Reshaping an antibody against a cyanobacterial helix-turn-helix protein

The binder covers a charged surface of loops and adjoining helices on a helix-turn-helix domain-containing protein from Cyanobacteriota. All structures and binding changes described here are computed, and none is measured.

Target sequence: MEPNEFCRRWVDMPPDERGYYKACVKALAQATGLSERTVEGWGKDFTKRPEYVLNILRKEDIINQIRQLVLPPDAIKE

Starting antibody Fv: VH: EVQLVESGGGLIQPGGSLRLSCAASGLTVSDYAMSWVRQAPGKGLEWVSVLYRRRPTQYAGSVKGRFTISRDNSKNTLYLQMNSLRAEDTAVYYCAREAVTEDNGVWGQGTTVTVSS VL: DIQMTQSPSSLSASVGDRVTITCRASQSVGYYLNWYQQKPGKAPKLLIYAADDLASGVPSRFSGSGSGTDFTLTISSLQPEDFATYYCQQLYDDSGSTFGPGTKVDIK

Structure prediction before any mutation:
Amino acid sequence: MEPNEFCRRWVDMPPDERGYYKACVKALAQATGLSERTVEGWGKDFTKRPEYVLNILRKEDIINQIRQLVLPPDAIKE
Amino acid sequence: EVQLVESGGGLIQPGGSLRLSCAASGLTVSDYAMSWVRQAPGKGLEWVSVLYRRRPTQYAGSVKGRFTISRDNSKNTLYLQMNSLRAEDTAVYYCAREAVTEDNGVWGQGTTVTVSS
Amino acid sequence: DIQMTQSPSSLSASVGDRVTITCRASQSVGYYLNWYQQKPGKAPKLLIYAADDLASGVPSRFSGSGSGTDFTLTISSLQPEDFATYYCQQLYDDSGSTFGPGTKVDIK
């Protein structure tokens, strides 16, 4: 899973607004366990990421989908 | 084609109030982050405010507490309410849709505000 | 707040010259930097967004480069219509935005 696709699914912000990149860097760093500085090195669209990141993000995507099935989303926001 | 047309500028005394309007066509103002940017005579560009779709509105420190950005979705119009006006608020005021990650930025032609005794 | 500077503040150049304008941010803005052209009495026109992406209808002689704190606008062969003032703007931070002070490009 490419970093951009992961961010579109899991970063709750419009991609065309200011702050989206910042939120993406945080989300990708959290998902991979890498530093924000490392993630910022992948370029503006994160295409310069190491290949192993794709598998990590695919697994994190699956984990996040499982979390949504176990935890009601409206209970978190109340 | 996308257009933004500002209006409501004029001459006002210090301490006065003025409301600027930005009528949009070819875009829906509620779908985008919308900004006001001003330019004092002979000076550079200064960002004033942004109205986000879902996030808190932001203001430049120089106008915070005096200016309010808003929109009327039924009229497809962005507003800037300016209170407690000062001489340093004299500028051409532009409304704009921000181009951040896409080639969708749009600027109006501006409306002039002059704050003078 | 993120401070933006531009260099030079003004320059004189001839038609056909290569022109380079720099923009510096006080802290990293990633790739979230726009370049604008403004002619007297006109609204700013978007040239470059996201540091290096050319806006529609902008001639290919314009290019942007850089990331983080240091950015460059280049005009490969200056044309008569390119005499204007150029501004950079950071759009990294959602709490505010800042423009550079501008670079005036005049005919020599």

Antibody residues carry H: for the heavy chain or L: for the light chain, and target residues have no prefix. Numbering is sequential along each chain. Initially, the heavy chain faces acidic Asp12 and Glu17, the light chain covers Tyr21, Lys22 and Lys44, and both meet at Arg18.

What do H:Tyr32Phe and H:Arg55Lys do in the first round? They are predicted to diminish binding. H:Tyr32 only grazes Asp16, but H:Arg55 in CDR-H2 lies against Met13, forms a salt bridge with Glu17 and hydrogen-bonds to the Arg18 backbone. Lysine keeps the charge but may not reproduce that network. The variant has no reliable modelled placement, so its contacts are unknown.

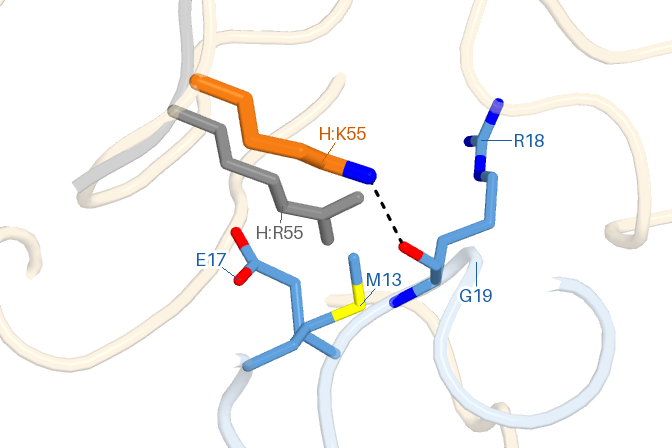
H:Arg55Lys is shown with Met13, Glu17 and Arg18, the old side chain in gray, the new in orange and target residues in blue. Only one of the repeated predictions is pictured each time, with dashes for its possible hydrogen bonds; the discussion ignores those that don't recur across predictions.

How do H:Ala33Gly and L:Asp52Phe fare? The calculation disfavors them. Glycine removes the methyl group of a CDR-H1 residue resting on Glu17, while phenylalanine removes the CDR-L2 charge paired with Lys44. Either loss could matter, but the new complex is too uncertain to tell.

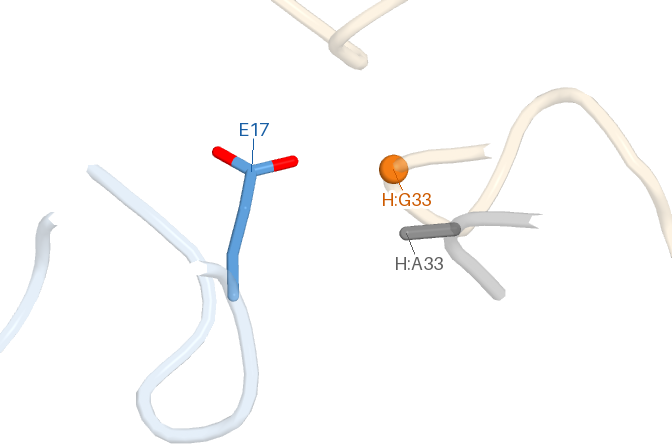
H:Ala33Gly is shown beside Glu17.

What about L:Asp53Gln with L:Tyr92Ser? This pair is expected to reduce affinity. L:Asp53 also forms a salt bridge with Lys44, and L:Tyr92 in CDR-L3 lies against Tyr21 and Lys22. No dependable structure emerges, so lost charge and lost aromatic surface are only plausible causes.

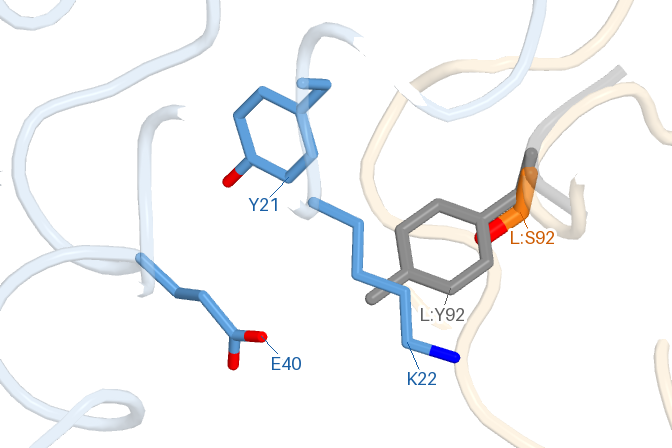
L:Tyr92Ser is shown with Tyr21, Lys22 and Glu40.

What follows from H:Arg54Phe and L:Leu91Trp? The variant is predicted to bind more weakly. Phenylalanine cannot keep the H:Arg54 salt bridge to Asp12, and tryptophan may crowd Arg18 where leucine fits against it. The model does not settle on a new arrangement.

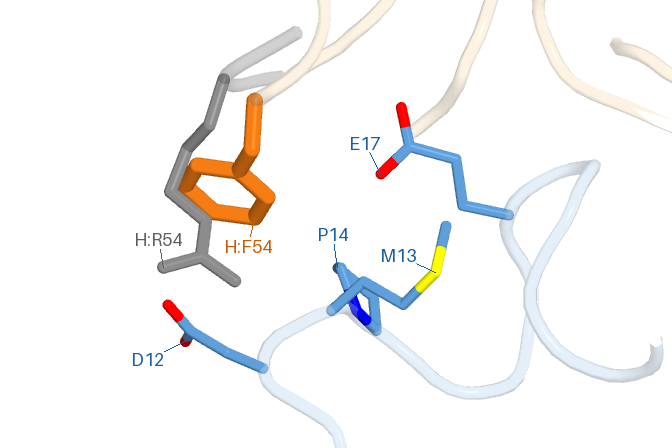
H:Arg54Phe appears with Asp12, Met13, Pro14 and Glu17.

How does the calculation judge H:Arg53Phe with L:Asp93Glu? They are predicted to be damaging. H:Arg53 rests on Pro14 and bonds through its backbone to Glu17, while L:Asp93 brushes Arg18 and Lys22. With the variant's placement uncertain, these contacts do not explain the result.

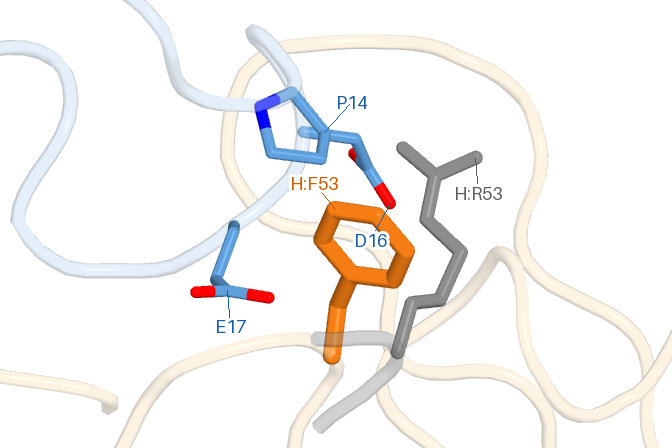
H:Arg53Phe appears with Pro14, Asp16 and Glu17.

And H:Arg55Leu together with L:Tyr92Arg? These are predicted to diminish binding. Leucine cannot make arginine's polar bonds to Glu17 and Arg18, and L:Arg92 would put positive charge near Lys22. Both explanations are inferences, since no trustworthy complex results.

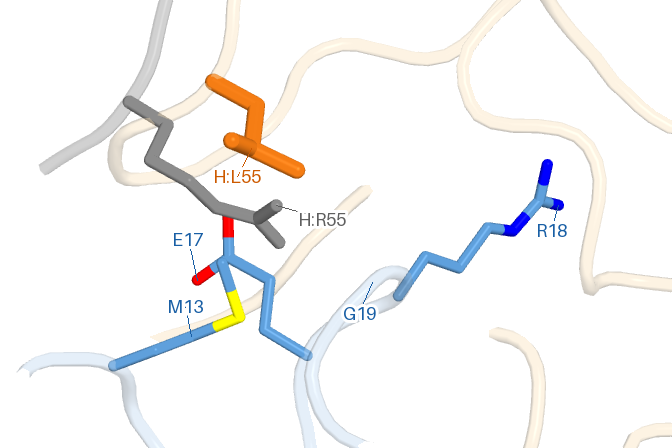
H:Arg55Leu is drawn with Met13, Glu17 and Arg18.

What happens with H:Tyr52Phe and H:Asn104Gln? They are predicted to be tolerated, with binding about level, and the starting design remains the parent sequence. The H:52 ring still meets Glu17 and now also Arg18, suggesting that its hydroxyl is dispensable. H:104 loses only a faint contact with Asp16.

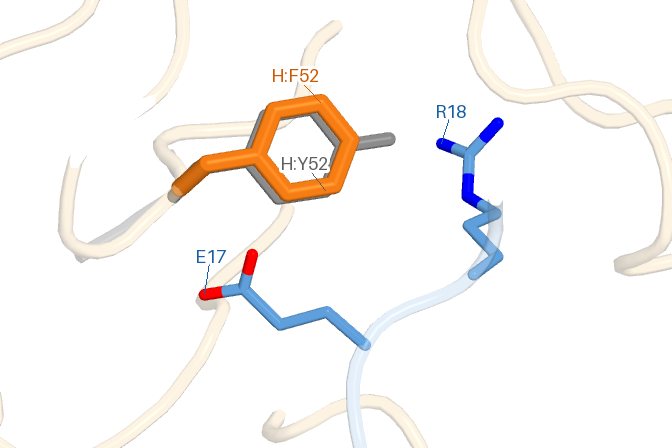
H:Tyr52Phe is drawn with Glu17 and Arg18.

Where do L:Ala50Asp and L:Asp94Trp lead? They are expected to reduce affinity. In the parent sequence, the L:Ala50 backbone bonds to Lys44 and L:Asp94 lies against Arg18. Another acid near L:Asp52 and L:Asp53, or a bulky ring near Arg18, might be hard to accommodate, but the new geometry is unresolved.

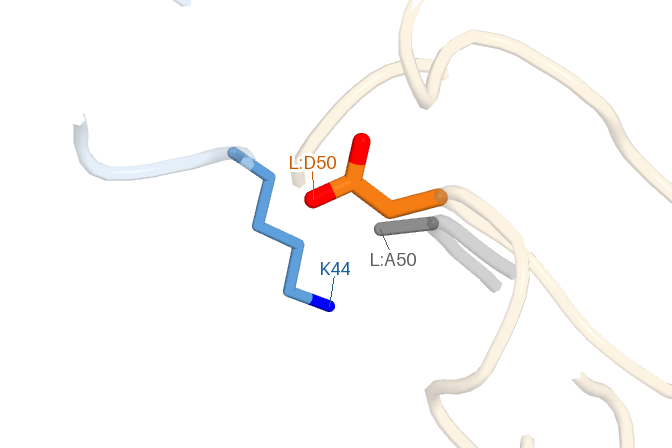
L:Ala50Asp is shown beside Lys44.

What is the effect of H:Arg53Thr with L:Gly96Thr? The pair is predicted to boost binding, and both substitutions enter the parent sequence. H:Thr53 gives up Pro14 but keeps the backbone bond to Glu17, adding packing and side-chain hydrogen bonding there. L:Thr96 retains glycine's backbone bond to Arg18. A short hydroxyl side chain seems to suit Glu17, although neither substitution is tested alone.

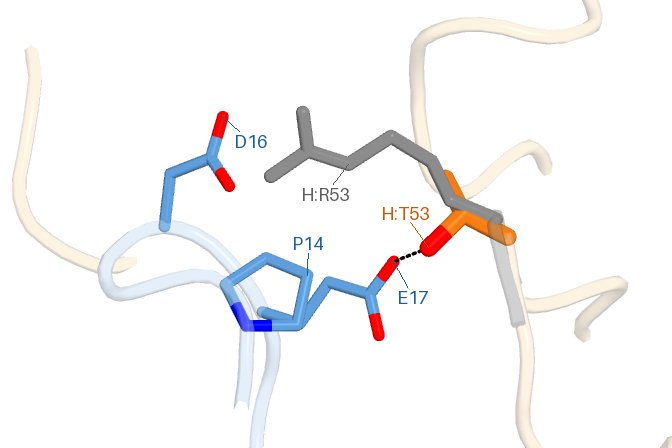
H:Arg53Thr is shown with Pro14, Asp16 and Glu17.

How do L:Tyr32Val and L:Asp94Ser compare with that design? They are expected to enhance affinity greatly and are carried forward. L:Val32 in CDR-L1 still meets Tyr21, while L:Ser94 only skims Arg18 and Gly19. Elsewhere, H:Trp47 and H:Val50 gain packing against Arg18, and H:Arg54 against Asp12. A close approach between acidic H:Glu102 and Asp16 disappears, as does a backbone bond from L:Asp93 to Arg18. The smaller side chains may together let the heavy chain settle more snugly.

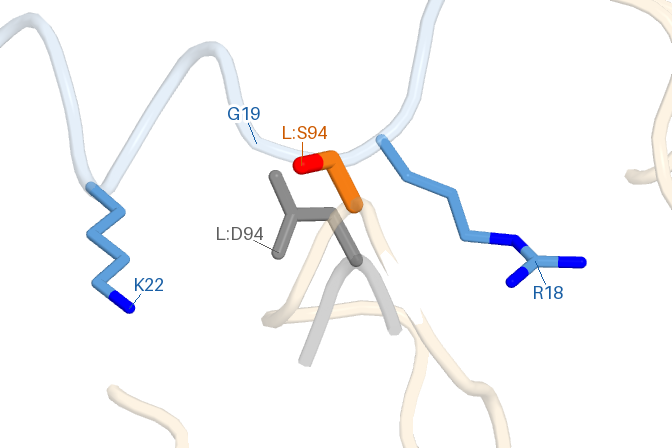
L:Asp94Ser appears with Arg18, Gly19 and Lys22.

What comes of L:Tyr31Trp and L:Ser97Gln? The calculation disfavors them. L:Tyr31 covers Tyr21, Gly43 and Lys44, whereas tryptophan misses Gly43. Glutamine loses serine's contact with Arg18, and H:Arg54 stops packing against Asp12. The larger side chains appear to fit this surface less closely.

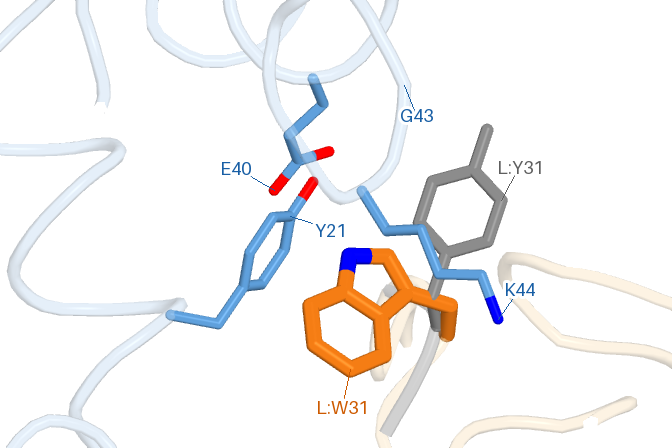
L:Tyr31Trp appears with Tyr21, Gly43 and Lys44.

How about H:Arg54Lys with L:Tyr92Arg? This variant is predicted to bind far more weakly. Despite its charge, lysine loses both the salt bridge and the packing with Asp12. L:Arg92 keeps a backbone bond to Gly19 but trades tyrosine's contacts with Tyr21 and Lys22 for likely repulsion from Lys22. Elsewhere, H:Thr53 loses its backbone bond to Glu17, L:Ser97 leaves Arg18, and H:Glu102 again approaches Asp16, suggesting a wider disturbance.

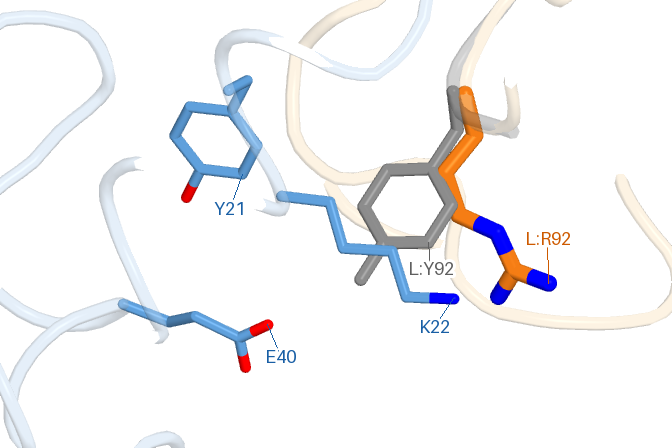
L:Tyr92Arg is drawn with Tyr21, Lys22 and Glu40.

What do L:Tyr31Met and L:Leu91Val bring? Predicted binding is essentially unchanged, and neither is kept. Methionine holds Lys44 but lets go of Tyr21 and Gly43, while valine touches Arg18 as leucine does. L:Asp93 regains its backbone bond to Arg18, perhaps offsetting the lost packing.

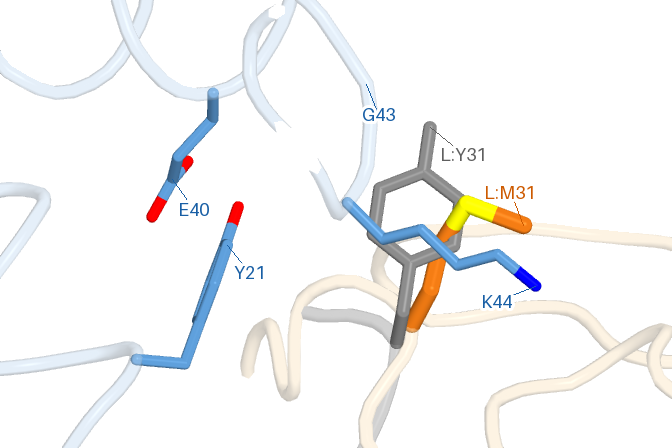
L:Tyr31Met is drawn with Tyr21, Gly43 and Lys44.

How does a round with L:Ser28Pro and L:Val32Met turn out? The pair is predicted to be neutral, so the parent sequence stands. Proline loses a marginal contact with Glu40, and methionine takes over valine's place against Tyr21, which apparently accepts either aliphatic shape. Packing by H:Val50 on Arg18 and H:Arg54 on Asp12 is lost without an evident net cost.

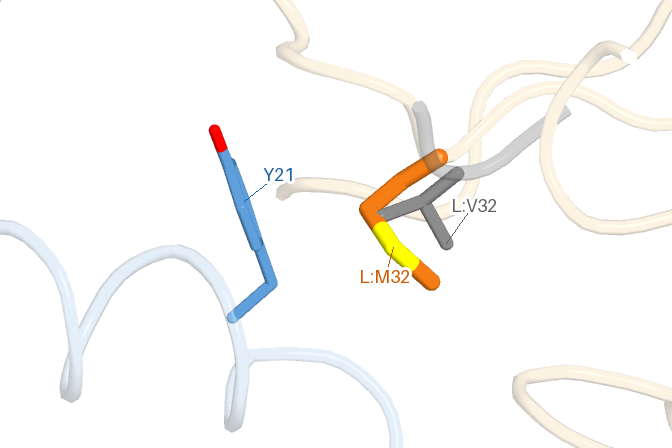
L:Val32Met is shown beside Tyr21.

What results from H:Glu102Tyr and L:Ala50Phe? They are predicted to be advantageous, and both join the parent sequence. In CDR-H3, glutamate has no stable partner, whereas tyrosine lies against Pro15 and Asp16. L:Phe50 keeps the backbone bond to Lys44 and adds packing against Tyr21 and Lys44. H:Asn104 gains a hydrogen bond to Asp16. Together these gains seem to outweigh losing the H:Arg97 salt bridge to Asp16, the H:Arg55 bond to Arg18 and H:Arg54 packing on Asp12.

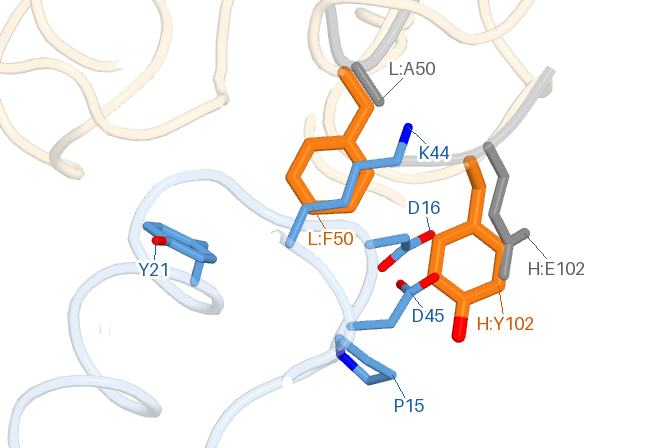
L:Ala50Phe and H:Glu102Tyr are shown with Pro15, Asp16, Tyr21 and Lys44.

What about H:Tyr52Lys with L:Gly30Ser? They are expected to reduce affinity and are not kept. Where glycine barely reaches Tyr21, serine rests against it and hydrogen-bonds to Glu40. However, lysine retains only the Glu17 contact of H:Tyr52, losing Arg18, and H:Thr101 loses its bond to the Pro15 backbone. Although H:Glu98 gains packing on Arg18, a ring probably suits that positive residue better than lysine does.

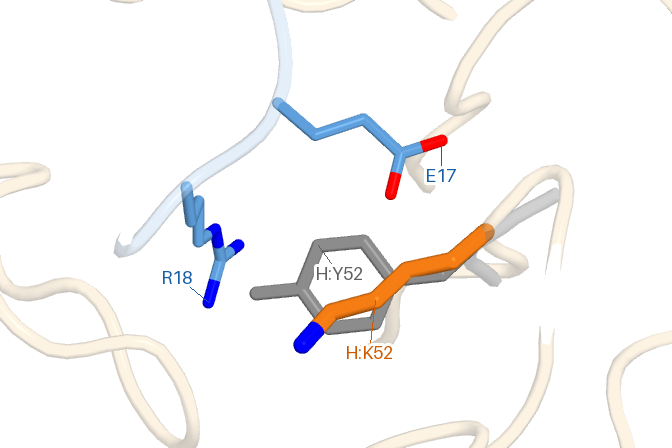
H:Tyr52Lys appears with Glu17 and Arg18.

The best design overall carries H:Arg53Thr, H:Glu102Tyr, L:Tyr32Val, L:Ala50Phe, L:Asp94Ser and L:Gly96Thr. It is predicted to bind far more tightly than the starting antibody, with a confidently modelled interface.

Final sequence: VH: EVQLVESGGGLIQPGGSLRLSCAASGLTVSDYAMSWVRQAPGKGLEWVSVLYTRRPTQYAGSVKGRFTISRDNSKNTLYLQMNSLRAEDTAVYYCAREAVTYDNGVWGQGTTVTVSS VL: DIQMTQSPSSLSASVGDRVTITCRASQSVGYVLNWYQQKPGKAPKLLIYFADDLASGVPSRFSGSGSGTDFTLTISSLQPEDFATYYCQQLYDSSTSTFGPGTKVDIK

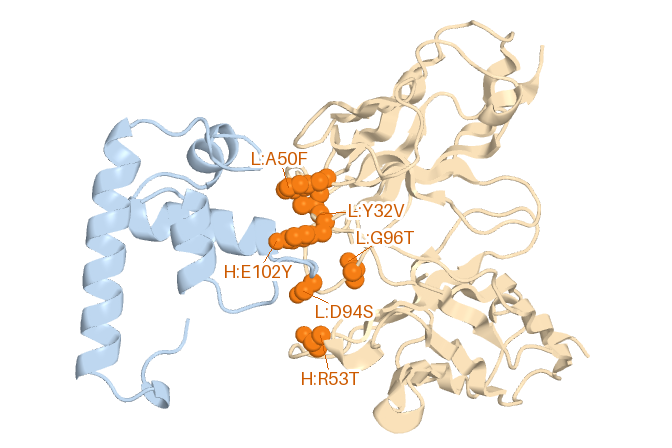
The whole final complex shows the target in pale blue, the binder in pale orange and the side chains that differ from the start as orange spheres.

What does this target want from a binder? Because substitutions come in pairs, preferences at single positions are inferred. Along the acidic loop, the predictions favor arginine at H:54 for Asp12 and at H:55 beside Met13, threonine at H:53 and alanine at H:33 for Glu17, and tyrosine at H:102 over Pro15 and Asp16. Around Arg18, they favor an aromatic H:52, an aliphatic L:91 and small polar residues at L:94, L:96 and L:97, alongside the untested H:Glu98 salt bridge. Across Tyr21, Lys22 and Lys44, they favor rings at L:50 and L:92, valine or methionine at L:32, and aspartates at L:52 and L:53. They disfavor swapping the H:54 or H:55 arginine for lysine, adding positive charge beside Arg18 or Lys22, removing the acids that hold Lys44, and placing tryptophan at L:31, L:91 or L:94.